# A minibinder on the strands of an IS110-like transposase domain

The binder covers a surface of β-strands and adjoining loops, bearing aromatic, aliphatic and charged side chains. This surface belongs to the target, a transposase IS110-like N-terminal domain-containing protein from Actinomycetes.

Target sequence: MAVPELWAGTDAGKAEHHCVVIDTEGKRKLSRRVANDEAALLQLIADVLALSGGEPVTWAIDLNAGGAALMIALLTDRFRMRFVEGLGSWVWCRQDLGCVC

Starting binder: PAAAAGSAEGLFMMRMMKLILRLPRLLRKTDSPDEIRDNLADSLVAMRDPHKVLRSFKSFVEDDEFSKKQKKTGRKAIKALKKEVDAA

Here is the predicted structure of the unmutated complex.
Amino acid sequence: MAVPELWAGTDAGKAEHHCVVIDTEGKRKLSRRVANDEAALLQLIADVLALSGGEPVTWAIDLNAGGAALMIALLTDRFRMRFVEGLGSWVWCRQDLGCVC
Amino acid sequence: PAAAAGSAEGLFMMRMMKLILRLPRLLRKTDSPDEIRDNLADSLVAMRDPHKVLRSFKSFVEDDEFSKKQKKTGRKAIKALKKEVDAA
């Protein structure tokens, strides 16, 4: 049985972000606009990780409009995702897969 | 093994997410399906797998965020984009 992976993309802005989550077939799992605020972003990231149910999540973040620093810090420092690579105005982070038992 | 971020699959997913995020922006700015088609068509046709992107557009246009009018506009734009992909 294939195990689905989730891909999260974020259109980052100074006041708010728009986060979308898709599976490998492109099916919508989440589409949400969130304030650029620590509590809101923590809730968003927690909801995406809960949605994945332990499946890997890859995050891509568009830095073009600015405002992404808080989300990047939360992903890396609080959720222990690793920065993997930049591509134009986009960066992406990958969740380290550890034991989740 | 986990897919690398810089792999061909990772690049495709990132480009697809860029297009997916443009659609909600366009739906908030215009009620013209032709304007949406014209904005997205060249980028979509150039994708490695445009049909996967079209399927994703269909999924996202139905989000509760959008009004009935926005959903109608989005569905028309997606139909026109599919014609562009099929003709390419």

The binder's N-terminal loop lies near target Val84 and Trp92. Its first helix crosses the strands from target Trp7 and Leu87 to Asp11 and His18, and its third helix meets the target loop from Thr24 to Arg28. All structures and outcomes here are computed by a prediction model, with nothing measured in a laboratory.

## A2M, A4F and F60Y

The first step combines A2M, A4F and F60Y and is predicted to weaken binding. In the binder's N-terminal loop, Met2 reaches target Glu85, and Phe4 meets target Trp7 and Trp92. In helix 3, Tyr60 hydrogen-bonds to target His18 and Ser31 but gives up the phenylalanine's contacts with Val20 and Ile22. That lost nonpolar packing may outweigh the gains, though the three effects cannot be separated.

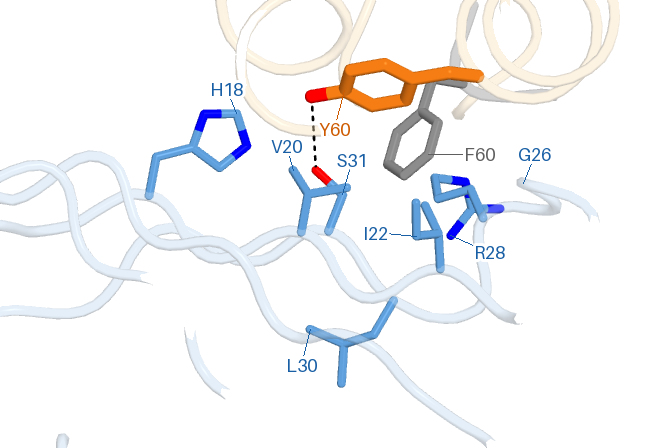
F60Y, with the old side chain gray, the new one orange and target residues, including His18, Val20, Ile22 and Ser31, blue. Dashes in these pictures mark polar contacts in a single prediction; some don't hold up in repeat predictions, and the text doesn't count them.

## M16D, K18F and F60L

With M16D, K18F and F60L, the binder is predicted to bind far more weakly than the starting design. Leu60 retains only target Val20 from the ring's former partners. In helix 1, Asp16 loses a faint contact with target Ile22 and Gly26, while Phe18 rests on target Trp90 as the lysine did. Reduced packing and a new charge near nonpolar surface are both plausible costs.

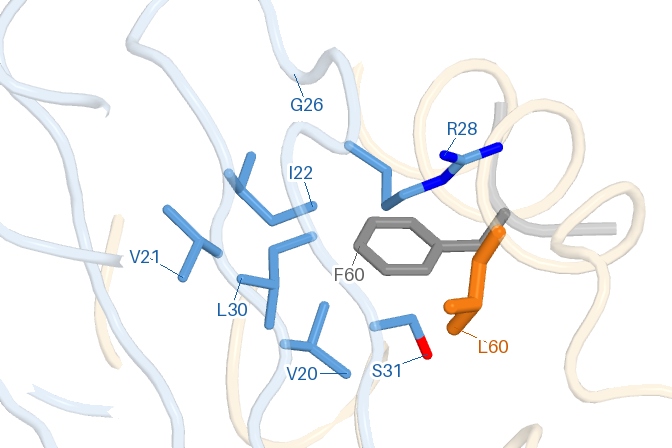
F60L beside target Val20, Ile22, Arg28 and Ser31.

## A3M, A5L and K18M

Together, A3M, A5L and K18M are predicted to strengthen binding. Binder position 3, previously unengaged, now lies against target Trp7 and makes backbone hydrogen bonds to Glu5 and Arg94. Binder Leu5 keeps target Val84 and trades Trp92 for Trp7 and Arg94, while binder Met18 extends from target Trp90 to Leu87 and Trp92. The added nonpolar surface probably covers this hydrophobic patch better. All three changes are carried forward.

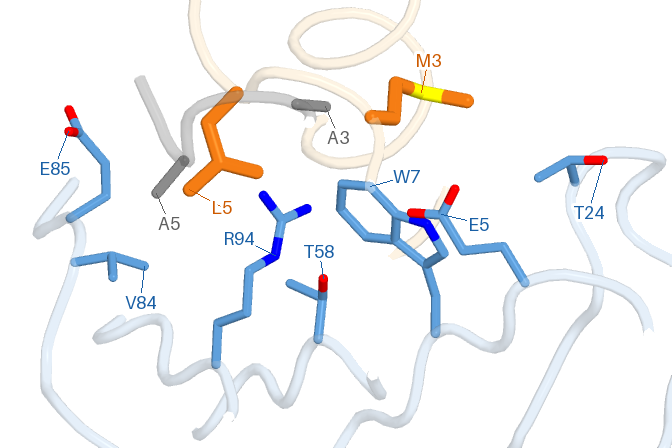
A5L and A3M near target Glu5, Trp7, Val84 and Arg94.

## A4D, L5R and R25N

Compared with that new design, A4D, L5R and R25N are predicted to be very harmful. Neither Asp4 nor Arg5 of the binder holds a lasting contact, and neighbouring Met3 leaves target Trp7. Binder Asn25 cannot replace the arginine's salt bridges to target Asp11 and Asp62, so both packing and charge pairing suffer.

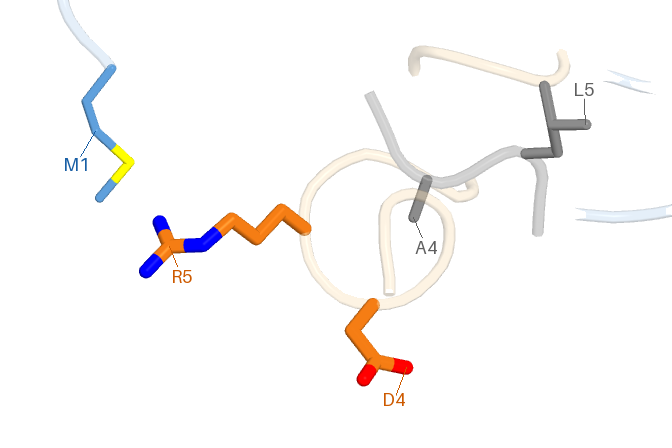
L5R and A4D with target Met1, the old binder laid onto the new pose.

## K52R

K52R leaves predicted binding about the same and is not kept. This helix 3 residue still touches target Glu25 but loses its salt bridge, suggesting that the ion pair contributes little.

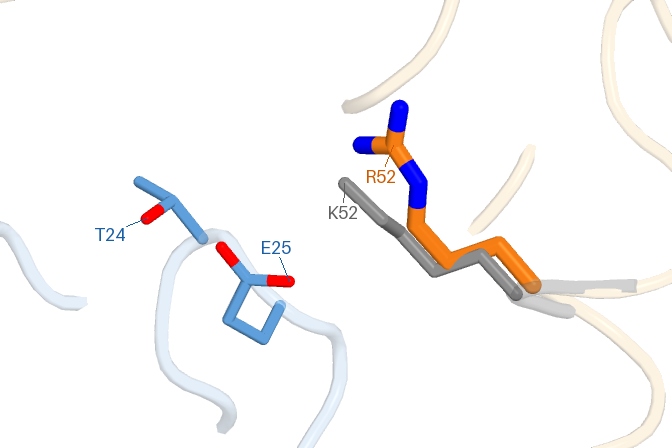
K52R beside target Thr24 and Glu25.

## M17K

The single change M17K is predicted to weaken binding greatly. Binder Met17 lies across the strands, touching target Trp7, Ala8, Gly9, Val20, Ile22 and Trp92. The lysine variant cannot be placed reliably, so its contacts are unknown, but burying a charge in this nonpolar hollow is probably costly.

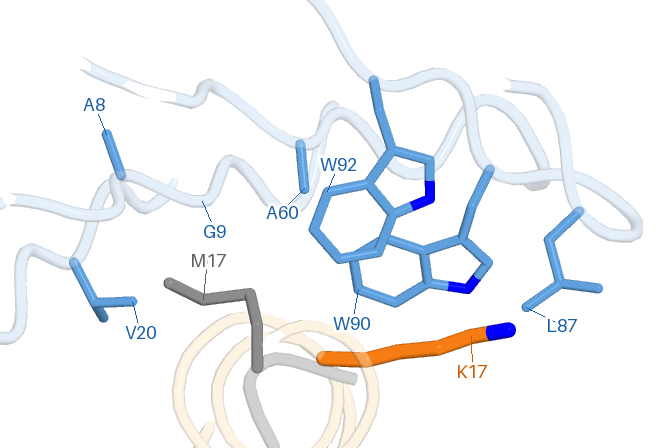
M17K laid onto the earlier design's pose, among target Ala8, Gly9, Val20 and Trp92.

## P1A

P1A is predicted to be harmless, though it brings no gain. Either residue at the binder's tip only grazes target Glu5, and the proline stays.

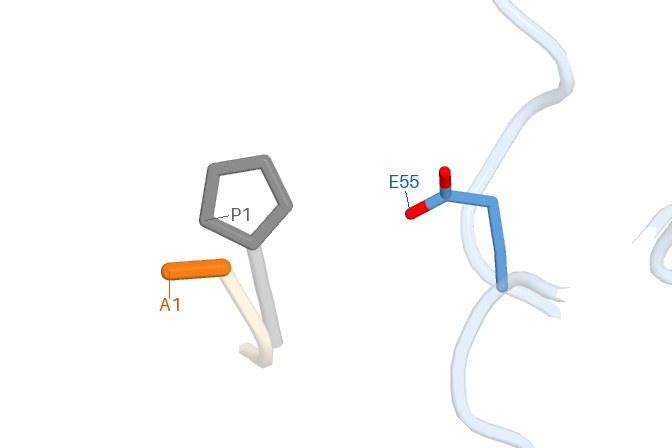
P1A with target Glu55.

## M14W

The M14W variant is predicted to bind more weakly. In helix 1, Met14 touches target Trp7, Glu85 and Trp92, whereas tryptophan meets Leu87, Trp90 and Trp92. Binder Met17 also loses target Trp92, so the bulky ring may disturb its neighbour's fit.

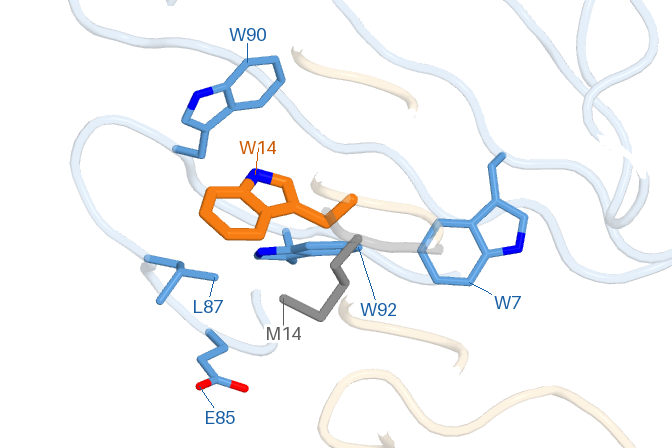
M14W among target Trp7, Glu85, Leu87, Trp90 and Trp92.

## M14A, R25E and E65Q

Combining M14A, R25E and E65Q is predicted to weaken binding sharply. Binder Ala14 reaches only target Trp92, and binder Gln65 keeps a hydrogen bond to target Ser31 but loses the one to His18. Binder Glu25 puts a negative charge beside target Asp11, where there was a salt bridge. Any of these could contribute.

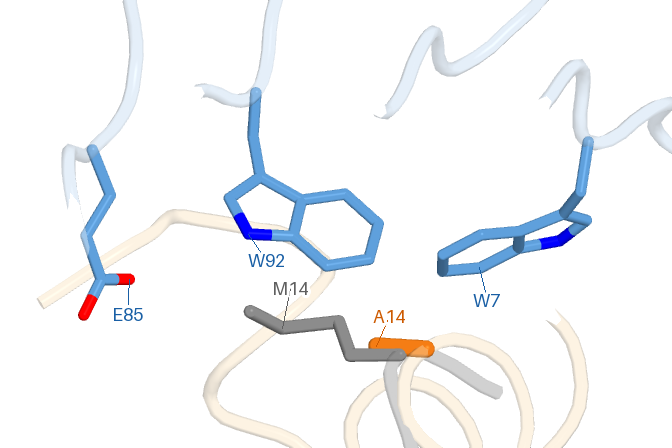
M14A facing target Trp7, Glu85 and Trp92.

## A2P, P24V and D63S

With A2P, P24V and D63S, the design is predicted to bind more tightly, and it becomes the best design so far. Binder Pro2 still touches target Arg94, binder Val24 still touches target His18, and binder Ser63 stays against target Arg28 without the former salt bridge. These contacts do not explain the gain. Proline may stiffen the loop, and its removal from helix 1 may steady that helix.

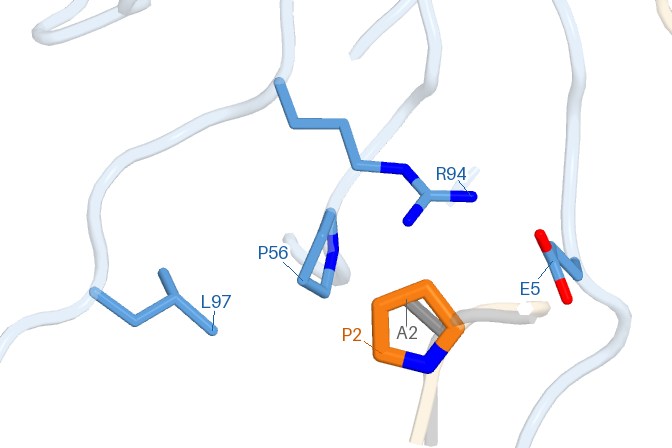
A2P near target Glu5, Pro56 and Arg94.

## L5E

L5E is predicted to be harmful. The glutamate abandons the leucine's contacts with target Trp7, Val84 and Arg94, and binder Met3 loses packing too. As in the step containing L5R, a charge here seems to loosen the N-terminal loop.

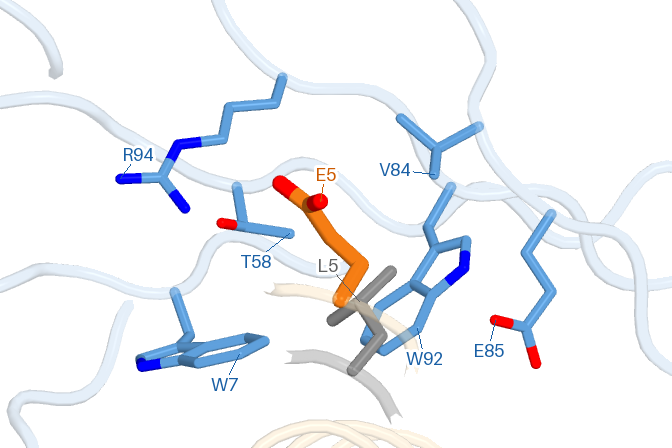
L5E beside target Trp7, Val84 and Arg94.

## E65D

E65D, in the loop after helix 3, is predicted to strengthen binding and is carried forward. Aspartate preserves the hydrogen bonds to target His18 and Ser31 while losing packing against His18. No new contact accounts for the improvement; perhaps the shorter side chain gives up less freedom to make the same bonds.

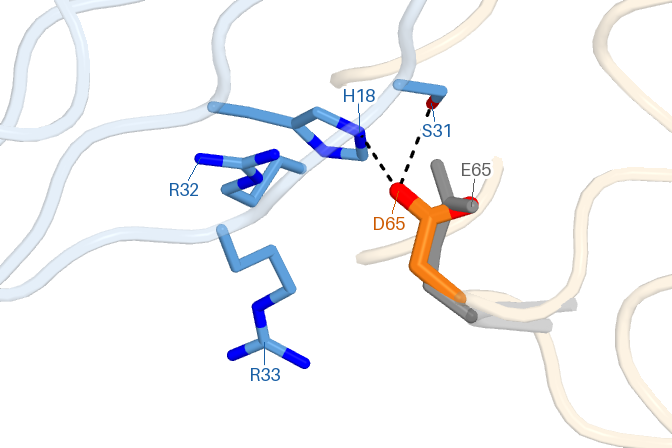
E65D near target His18, Ser31 and Arg33.

## M18E, R28Q and S56A

As a group, M18E, R28Q and S56A are predicted to weaken binding. Binder Glu18 keeps target Trp90 but loses Leu87 and Trp92. Binder Gln28 escapes a like-charge approach to target Arg33, yet forfeits a salt bridge to Asp11 and a hydrogen bond to His18. Binder Ala56 lacks the hydroxyl that bonded to the backbone of target Gly26. The cost cannot be assigned to one change.

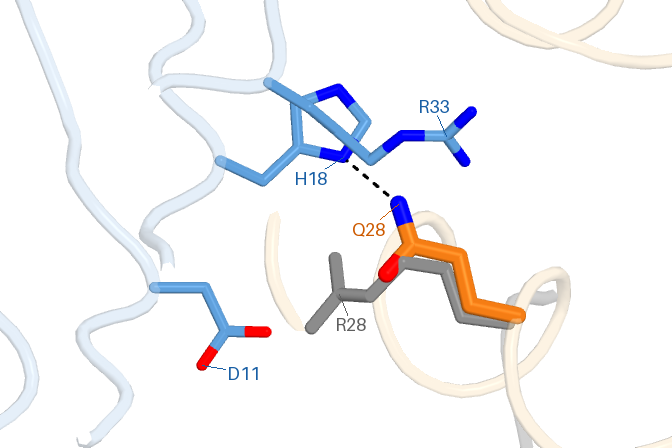
R28Q facing target Asp11, His18 and Arg33.

## M3G, L21M and F60Q

The variant carrying M3G, L21M and F60Q is predicted to bind much more weakly. Binder Gly3 disengages, and binder Gln60 gains a hydrogen bond to target Ser31 while leaving Ile22 and Arg28. Binder Met21 keeps all the leucine's partners, making the other two changes the likelier causes.

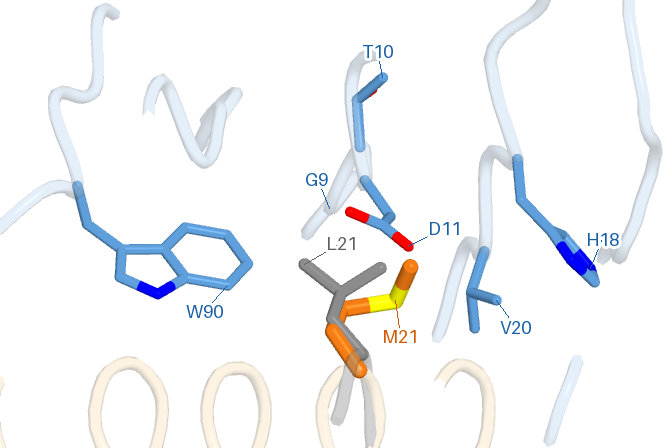
L21M over target Gly9, Thr10, Asp11, Val20 and Trp90.

## M16E, L21I and K52F

M16E, L21I and K52F are predicted to be very harmful, and the binder shifts on the target. Its Glu16 loses the methionine's contacts with target Ile22 and Gly26, and its Ile21 exchanges target Gly9 and Trp90 for His18. Its Phe52 gains packing but loses the salt bridge to target Glu25. An acid at position 16 again accompanies a large loss, though it is not tested alone.

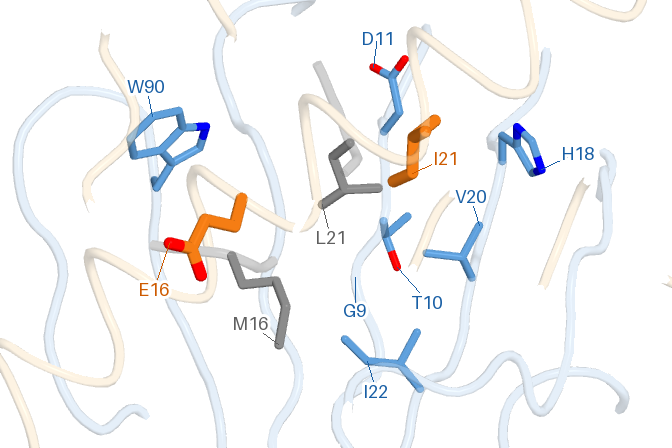
L21I and M16E with target Gly9, His18, Val20, Ile22 and Trp90.

## L21P

On its own, L21P is predicted to weaken binding. Proline retains target Asp11 and Trp90 but no longer covers Gly9, Thr10 or Val20. It may also distort helix 1, which would fit the loss of binder Arg28's salt bridge to target Asp11.

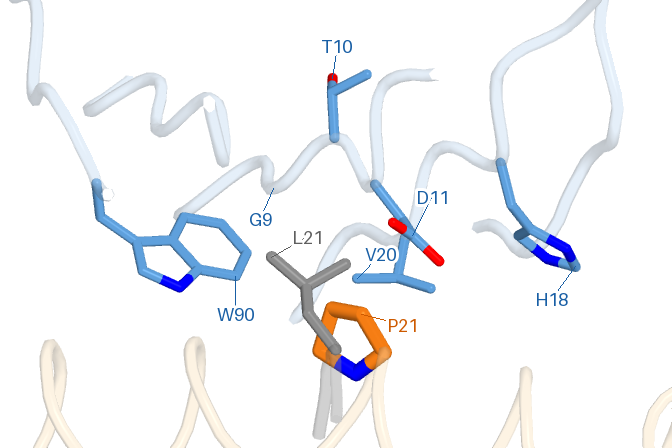
L21P near target Gly9, Asp11, Val20 and Trp90.

## S59D

S59D is predicted to be neutral and is not retained. The aspartate in helix 3 adds a salt bridge and packing with target Arg28, to which serine already hydrogen-bonds. The cost of stripping water from the charges may cancel their attraction.

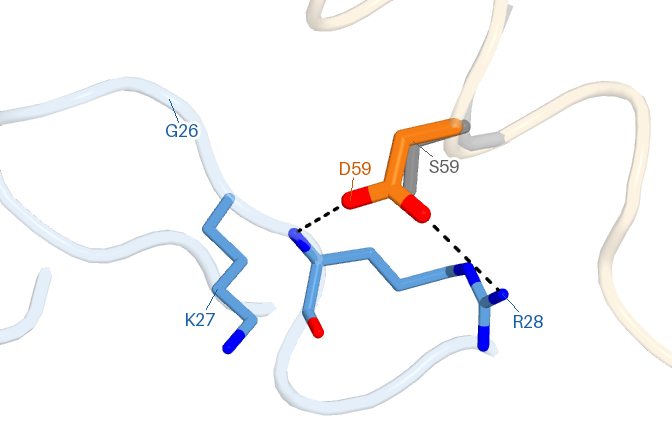
S59D beside target Gly26, Lys27 and Arg28.

## M3Y, M14W and R25I

Introducing M3Y, M14W and R25I is predicted to weaken binding greatly. Binder Tyr3 finds no stable partner, binder Trp14 again leaves target Trp7, and binder Ile25 touches target Asp11 without the salt bridges to it and Asp62. M14W alone costs less in its earlier setting, so the other changes probably add to the damage.

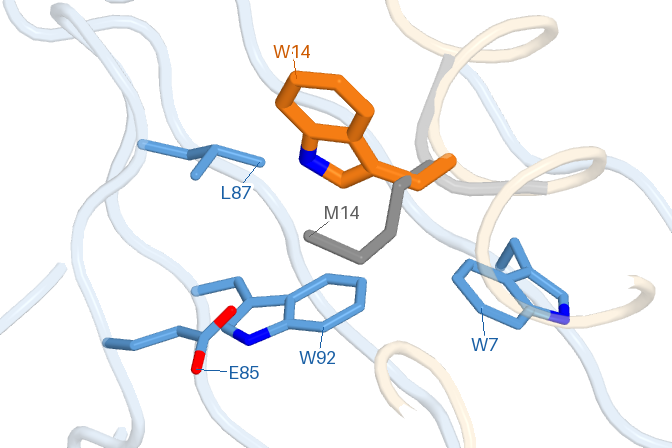
M14W with target Trp7, Glu85, Leu87 and Trp92.

## I20R

With I20R, the design is predicted to bind far more weakly. Binder Ile20 rests on target Ile22, whereas the arginine variant adopts a different pose, with its new charge near target Arg28. Lost packing and electrostatic repulsion are both plausible reasons.

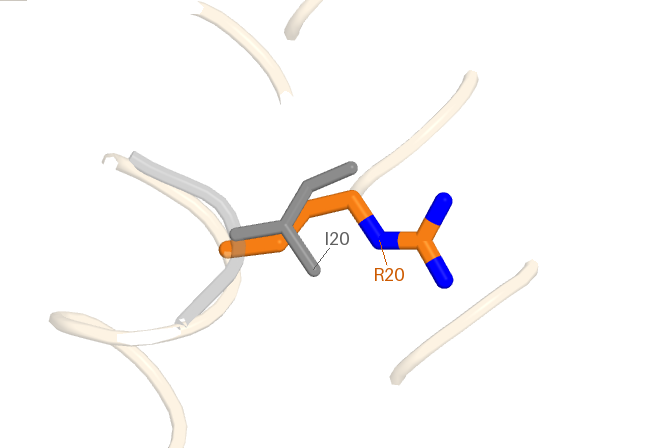
I20R, with the old binder laid onto the new pose and no target residue close enough to draw.

## What this target wants from a binder

The best design overall is the one reached with E65D, which also carries A2P, A3M, A5L, K18M, P24V and D63S. It is predicted to bind far more tightly than the start, and its interface is modelled with confidence.

Final binder: PPMALGSAEGLFMMRMMMLILRLVRLLRKTDSPDEIRDNLADSLVAMRDPHKVLRSFKSFVESDDFSKKQKKTGRKAIKALKKEVDAA

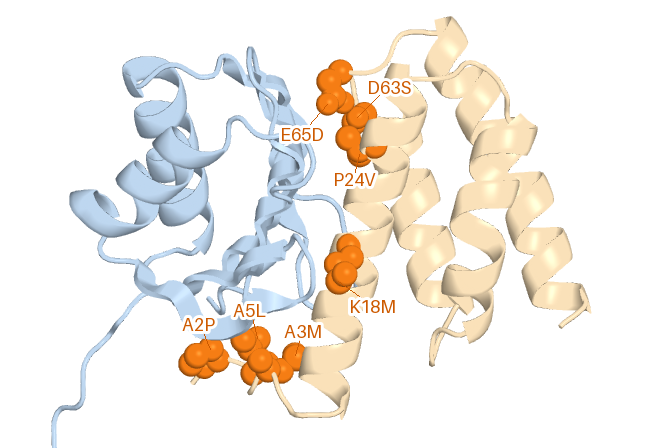
The whole final complex, with the target pale blue, the binder pale orange and side chains that differ from the start as orange spheres.

The predictions favor a nonpolar face on helix 1, made of binder Met13, Met14, Met16, Met17, Met18, Ile20 and Leu21, over the target's tryptophans, Val20 and Ile22. Single changes argue against positive charge at binder positions 17 and 20, tryptophan at 14 and proline at 21. Binder Met3 and Leu5 extend this cover around target Trp7, and position 5 fares better with leucine than with a charge.

At the polar end, the predictions favor binder Arg25 and Arg28 facing target Asp11, with Arg25 also reaching target Asp62, while binder Phe60 covers target Val20 and Ile22 nearby. The evidence for these three comes from combined changes. The preference for aspartate over glutamate at binder position 65, beside target His18 and Ser31, rests on a single change. Salt bridges to the target loop at Glu25 and Arg28 appear dispensable, and the predictions give no reason to sacrifice nonpolar packing for extra polar contacts.